# Tuning a minibinder against gamma-glutamylcyclotransferase

The target is a gamma-glutamylcyclotransferase, or possibly one domain of it, from Culicomorpha, the group that includes mosquitoes.

Target sequence: MTMATETFYYFAYGSNLLAKRIHIQNPTAVRKGYGYLEDYSLDFFHYAARWRGAPATIVEQRGKKVWGAIWEIDNSNLADLDRQEGVHNSVYKALKLPVVMPNGTAMDCRVYQLVTSPYCLAPDAEDRPYERQPSKTYMNIIINGAKETGLPDDYITLLKRIKHNGNTGDPQLSLELEKPIDEL

The starting design was a helical minibinder of 70 residues.

Starting sequence: MTLAELLKDPEHSDEAYSALFYLFDSTADENGFDEEEKEAYKEELYRKFGVSAEEFEREMKFSEMLDNAN

The predicted pose of the binder on its target:
Amino acid sequence: MTMATETFYYFAYGSNLLAKRIHIQNPTAVRKGYGYLEDYSLDFFHYAARWRGAPATIVEQRGKKVWGAIWEIDNSNLADLDRQEGVHNSVYKALKLPVVMPNGTAMDCRVYQLVTSPYCLAPDAEDRPYERQPSKTYMNIIINGAKETGLPDDYITLLKRIKHNGNTGDPQLSLELEKPIDEL
Amino acid sequence: MTLAELLKDPEHSDEAYSALFYLFDSTADENGFDEEEKEAYKEELYRKFGVSAEEFEREMKFSEMLDNAN
């Protein structure tokens, strides 16, 4: 048995919702479906200078859902994904969580969560502090990835209500994703 | 919670330094600060909020690790 015949499933709820984004560091990723994490809420914390805003995380919150894409990835890219998520530096930690698919069944997926969780804010809270806001570029990537994945319309509407700081990502990021910075 | 409130609450230390760095970097970028201006602004923030330069530098390094994340 070779490593090339073995894969794992990864659940993405942030910028890796978008295929051209995830393929930068994870070229073997194939979208296999979508689903949600039960009893988690999407939130934002810290500051990623490249995005110029707070990156996404998940926070345990009874009764909430986080929708995302299910990617199948070759085991040969596992180290690259962990490196991207900063696992060895305790930036994000890897979890194995059940993702509920539209047919009602669950699939155990690798999911990344910030090691330090903030106090919980609803994703679309109108009083979300500036210092907890994602950038405009980051949200555009998440929303476009959500549309590409076919996530529910009411979830995409929620994403569009998330307060962002208006910042565009650095111009290099826009070129890498083949979108004009003004549209992000 | 406001930045001032977070900085006064020892149980929110990570949030406080994250918010302070967020404020610093976004303001420096928005105003096109050179390195001397950045250093002056850092010193102003340290004095105004009574915060650790060591903790601020740690948050800056942490932010660099987030550039490709999630």

The site had two neighboring parts. Binder helix 2 lay against target F45, Y47, R52, Y130 and E131. Helix 4 ran past target H46 to R50 and V91, with its tail reaching Y13, E85 and Y92.

All structures and binding effects described here were predicted by computer, not measured in a laboratory. Each round made replacements in the template, meaning the best design so far, and was compared with it.

## Round 1: E15P/D25V

In helix 2, E15 rested against target F45, while D25 packed against and hydrogen-bonded to target Y47. With both replaced, predicted binding was weaker, and the template stayed.

The model could not place this variant reliably. Proline may have disturbed the helix, and valine cannot make aspartate's hydrogen bond.

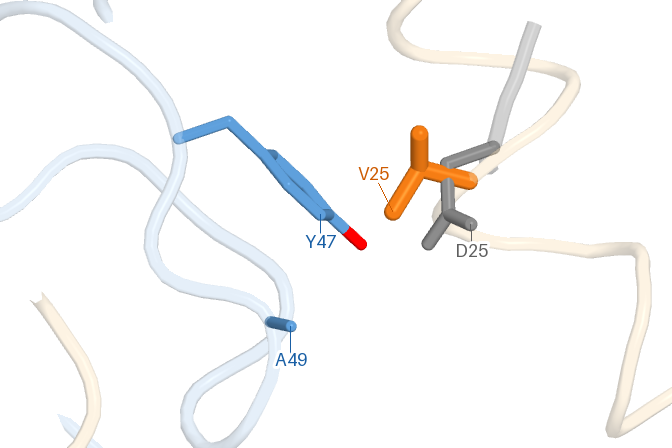
D25V beside target Y47 and A49, with the old side chain gray, the new one orange and target residues blue. Here and below, any dashes link polar atoms that lie close in one sampled model; the text counts only contacts that most of the models share.

## Round 2: D14A/A19L

Also in helix 2, D14 only grazed target F45 and T116, and A19 touched target E131. Predicted affinity rose, making this variant the template.

A14 settled against F45, and L19 kept the contact with E131. Binder Y22 also reached target N167. Alanine probably suited an aromatic neighbor better than a carboxylate did, though leucine's added surface could also have helped.

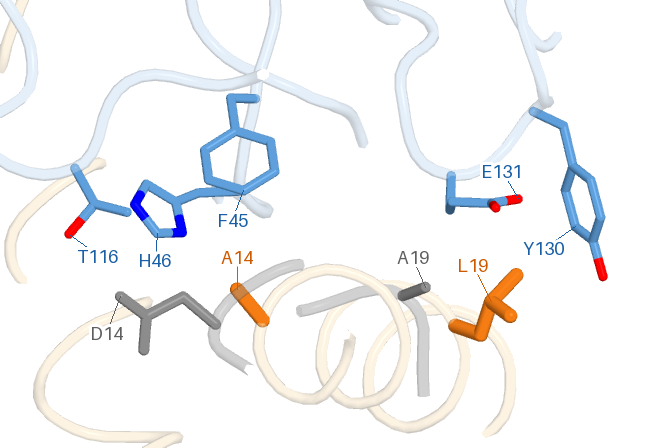
D14A and A19L with target F45, H46, T116, Y130 and E131.

## Round 3: D29N/A69F

D29 in helix 2 formed a salt bridge with target R52, and A69 in the tail sat against target E85 and Y92. Predicted binding became much weaker, so neither replacement was kept.

Neutral N29 hardly reached R52. F69 touched E85 but not Y92, and binder N68 lost its hydrogen bond to target R50. The missing charge, a crowded tail or both could have been responsible.

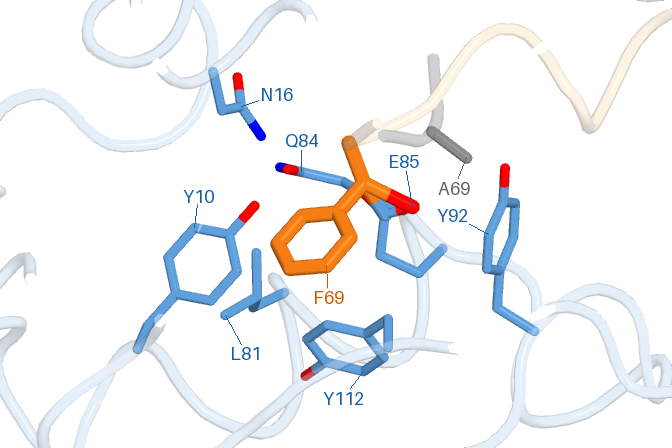
A69F among target residues including Q84, E85, Y92 and Y112.

## Round 4: D25S/F62R

In the template, D25 both hydrogen-bonded to target Y47 and paired with target R52. F62 in helix 4 lay against target H46 and V91. This pair gave far lower predicted affinity and was dropped.

S25 still touched Y47 but made neither polar interaction. R62 kept the same neighbors, though its charge probably suited valine less well than a phenyl ring had.

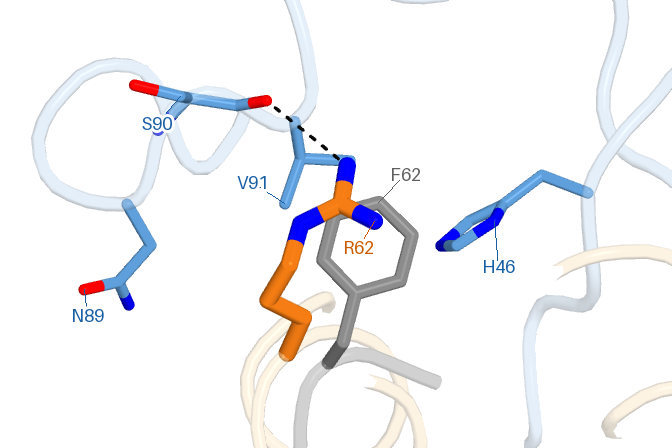
F62R near target H46, N89, S90 and V91.

## Round 5: F21Y/S63K

F21 in helix 2 packed against target Y47, and S63 in helix 4 hydrogen-bonded to that residue's backbone. Predicted binding weakened sharply, leaving the template unchanged.

No dependable binding arrangement emerged, so contacts could not explain the result. One possibility was that lysine was too long for a spot so near the target backbone.

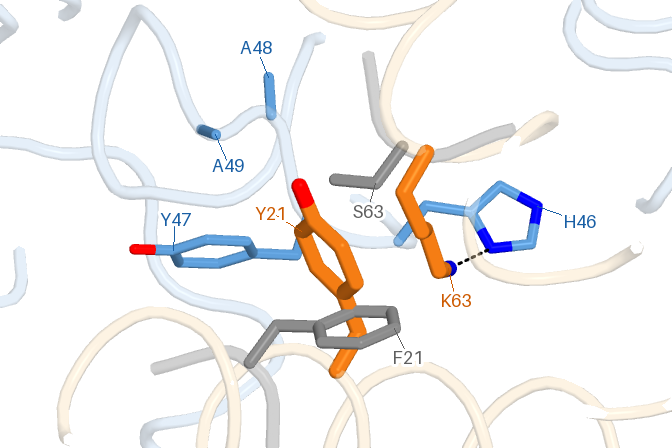
S63K and F21Y alongside target H46, Y47, A48 and A49.

## Round 6: A14R/L66F

A14 touched target F45, while L66 in helix 4 nestled among target H46, A48, P55, V91 and Y92. The variant had lower predicted affinity and was set aside.

R14 contacted H46 instead of F45. F66 added target L114 to its neighbors, but binder S18 lost its hydrogen bond to the H46 backbone. The larger side chains may have shifted the helices, so extra contact need not have meant a better fit.

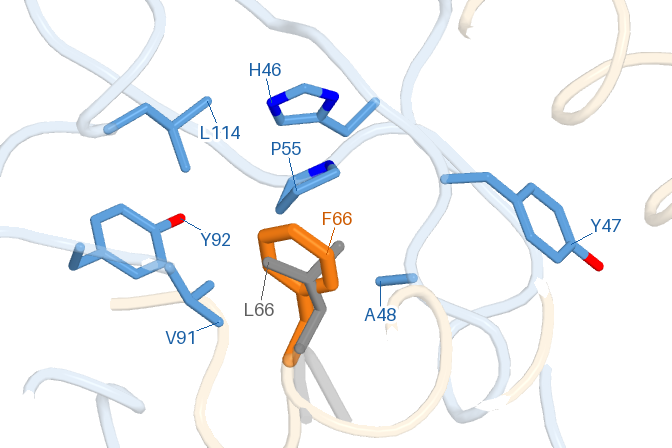
L66F surrounded by target H46, A48, P55, V91, Y92 and L114.

## Round 7: Y22F/D67S

Y22 in helix 2 lay against target Y47, Y130 and N167. D67 in helix 4 touched target R50 and hydrogen-bonded to the backbone of A49 and R50. Predicted binding was stronger, and both replacements entered the template.

F22 kept the same packing, suggesting that the hydroxyl was dispensable. S67 preserved the hydrogen bonds and added one from its own backbone to target W51, while binder S63 gained a backbone bond to A49. A compact hydroxyl may have let helix 4 sit more snugly, though neither replacement was tried alone.

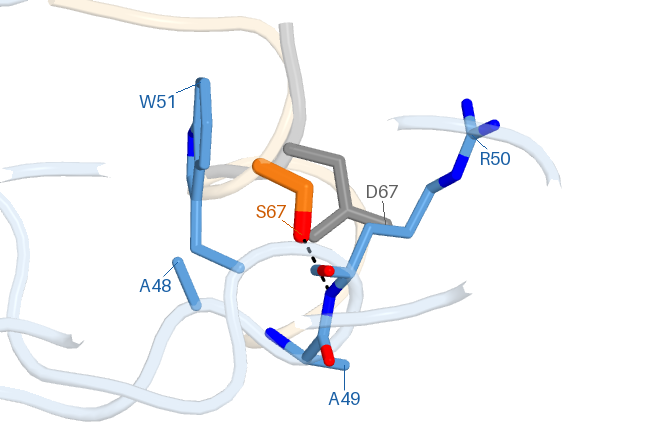
D67S next to target A48, A49, R50 and W51.

## Round 8: S18H/L66S

S18 in helix 2 hydrogen-bonded to the target H46 backbone and touched E131. L66 occupied the largely nonpolar hollow around target P55 and V91. Predicted affinity fell steeply, and the pair was discarded.

The variant's placement was too uncertain to read contacts from. Serine probably underfilled the hollow, and histidine may have crowded helix 2.

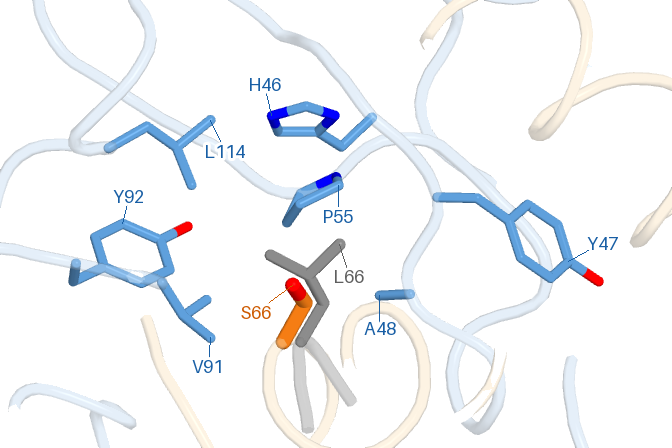
L66S amid target H46, A48, P55, V91, Y92 and L114.

## Round 9: A14I/D29A

A14 rested on target F45, and D29 paired with target R52. The result was weaker predicted binding, so the template stood.

I14 left F45 and only brushed H46 and T116, while A29 had no lasting target contact. As in earlier rounds, enlarging position 14 and neutralizing position 29 each accompanied a loss, but their effects could not be separated.

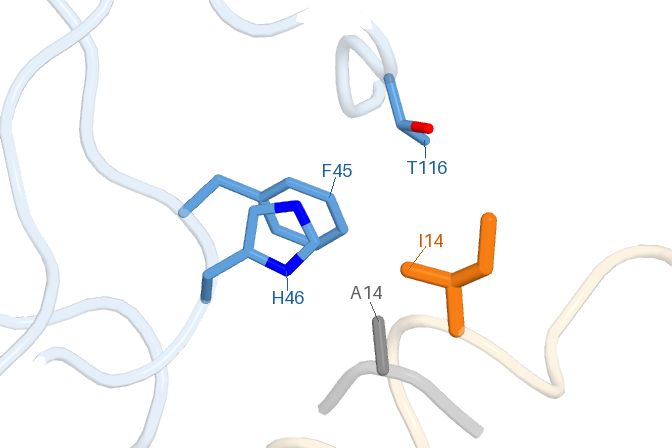
A14I near target F45, H46 and T116.

## Round 10: D25E/S67A

D25 engaged target Y47 and R52, while S67 hydrogen-bonded to the target backbone at A49 and R50. Predicted affinity was much lower, and neither replacement was carried forward.

E25 retained the hydrogen bond and salt bridge but no longer packed against R52. A67 kept its backbone bond to target W51 but lost the bonds to A49 and R50. The missing hydroxyl was a plausible cause, although glutamate's extra length may also have mattered.

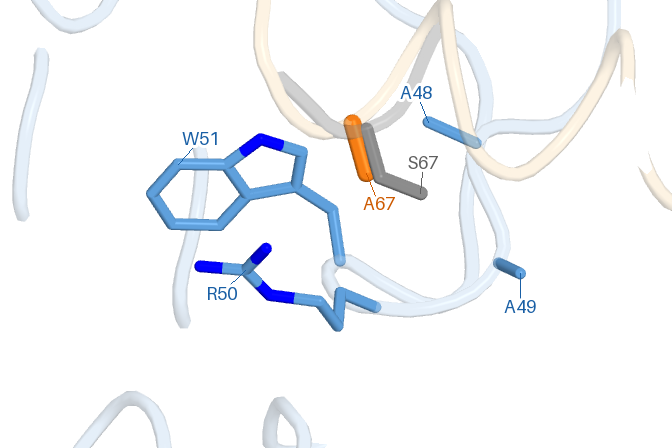
S67A beside target A48, A49, R50 and W51.

## Round 11: E15S/F21L

E15 lay against target F45, E131 and R132, and F21 against target Y47. Higher predicted affinity made this variant the new template.

S15 touched only E131, L21 still packed against Y47, and binder S18 lost its hydrogen bond to target H46. The contacts alone did not explain the gain. Removing a negative charge beside E131 may have helped, provided the substitute, unlike proline, was tolerated in the helix.

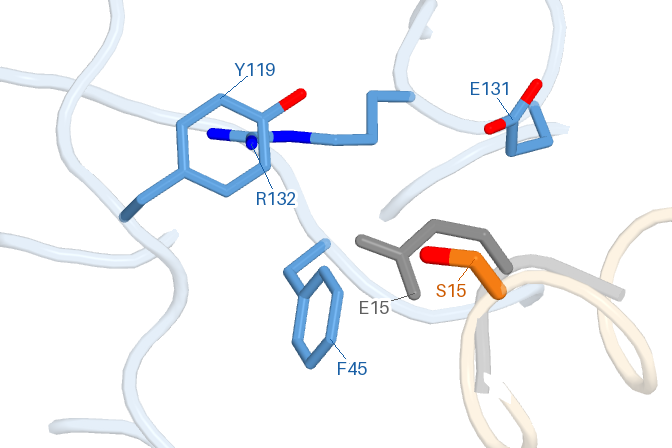
E15S with target F45, Y119, E131 and R132.

## Round 12: L6K/M65I

L6 in helix 1 made no persistent target contact, while M65 in helix 4 touched target N89 and V91. Predicted binding was essentially unchanged, and the template was retained.

K6 remained off the interface, and I65 kept methionine's partners. Binder L66 gained contact with target Y92, without evident benefit.

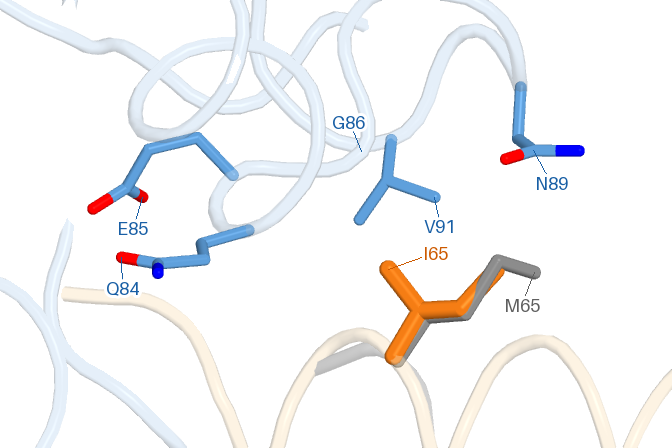
M65I near target Q84, E85, G86, N89 and V91.

## Round 13: S26A/M65I

S26 in helix 2 had no regular target partner, and M65 again started against target N89 and V91. Predicted affinity held about level, so the pair was not adopted.

A26 likewise stayed clear of the target. I65 packed as before, probably because one medium-sized nonpolar side chain could stand in for another there.

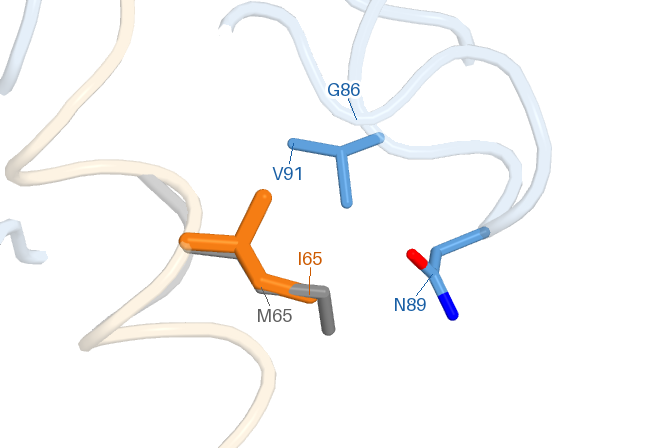
M65I beside target G86, N89 and V91.

## Round 14: R47K/M65I

Binder R47 in helix 3 lay outside the interface, while M65 contacted target N89 and V91. There was no appreciable change in predicted binding, and the template stayed.

K47 found no target partner, and I65 repeated its contacts. With different companion replacements giving the same result, M65I appeared neutral.

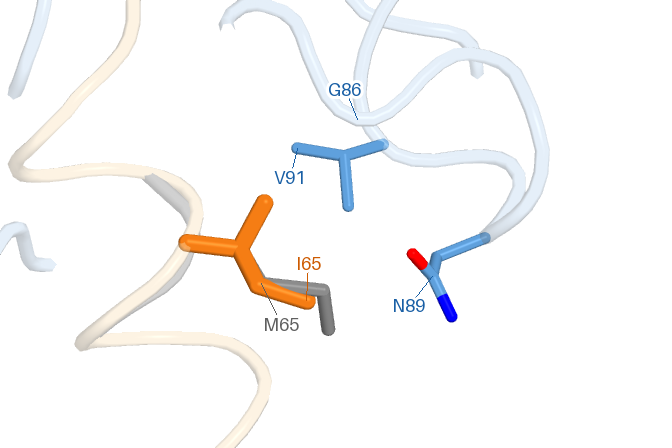
M65I with target G86, N89 and V91.

## Round 15: L19Y/N70W

L19 touched target E131. N70, at the binder's C-terminus, hydrogen-bonded through its side chain to target Y13, Y92 and A56, and through its backbone to target S15, E85 and Y138. Predicted binding was far weaker, and the variant was rejected.

Y19 barely reached E131. W70 packed against target G14 and A56 but kept only the bond to Y138. Tryptophan was probably too bulky for this polar pocket, though L19Y may have shared in the loss.

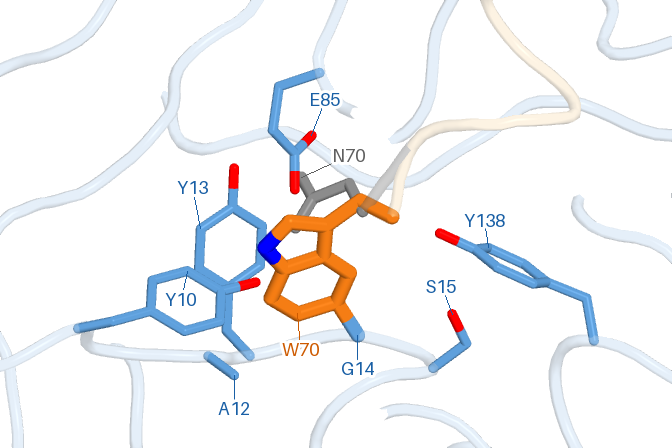
N70W among target Y10, Y13, G14, S15, E85 and Y138.

## What this target wants from a binder

The best design came from round 11 and carried D14A/E15S/A19L/F21L/Y22F/D67S. Its predicted affinity was far higher than the starting design's, and its interface was modelled with confidence.

Final sequence: MTLAELLKDPEHSASAYSLLLFLFDSTADENGFDEEEKEAYKEELYRKFGVSAEEFEREMKFSEMLSNAN

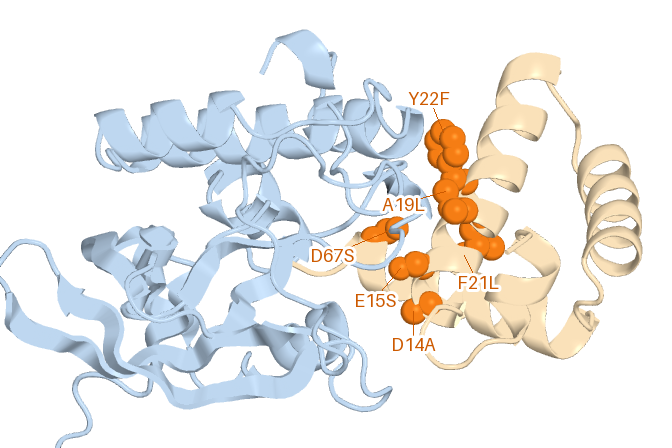
The final complex, with the target pale blue, the binder pale orange and side chains changed from the start as orange spheres.

Because replacements came in pairs, preferences at single positions remain inferences. On helix 2, the predictions favored small, uncharged residues at 14 and 15, near target F45 and E131, and leucine at 19. They also favored nonpolar L21 and F22 against target Y47, with aspartates at 25 and 29 facing target R52.

On helix 4, they favored F62 and L66 against the surface around target H46 and V91, and serines at 63 and 67 to hydrogen-bond with the target backbone from Y47 to R50. Position 65 accepted methionine or isoleucine. In the tail, they favored a small A69 and a polar N70 in the pocket by target Y13 and Y92.

The predictions argued against proline at 15, replacing either of those aspartates, changing the size of L66, losing the hydroxyl at 67, and adding bulk at 14, 18, 63, 69 or 70. The replacements tried away from the interface made little predicted difference.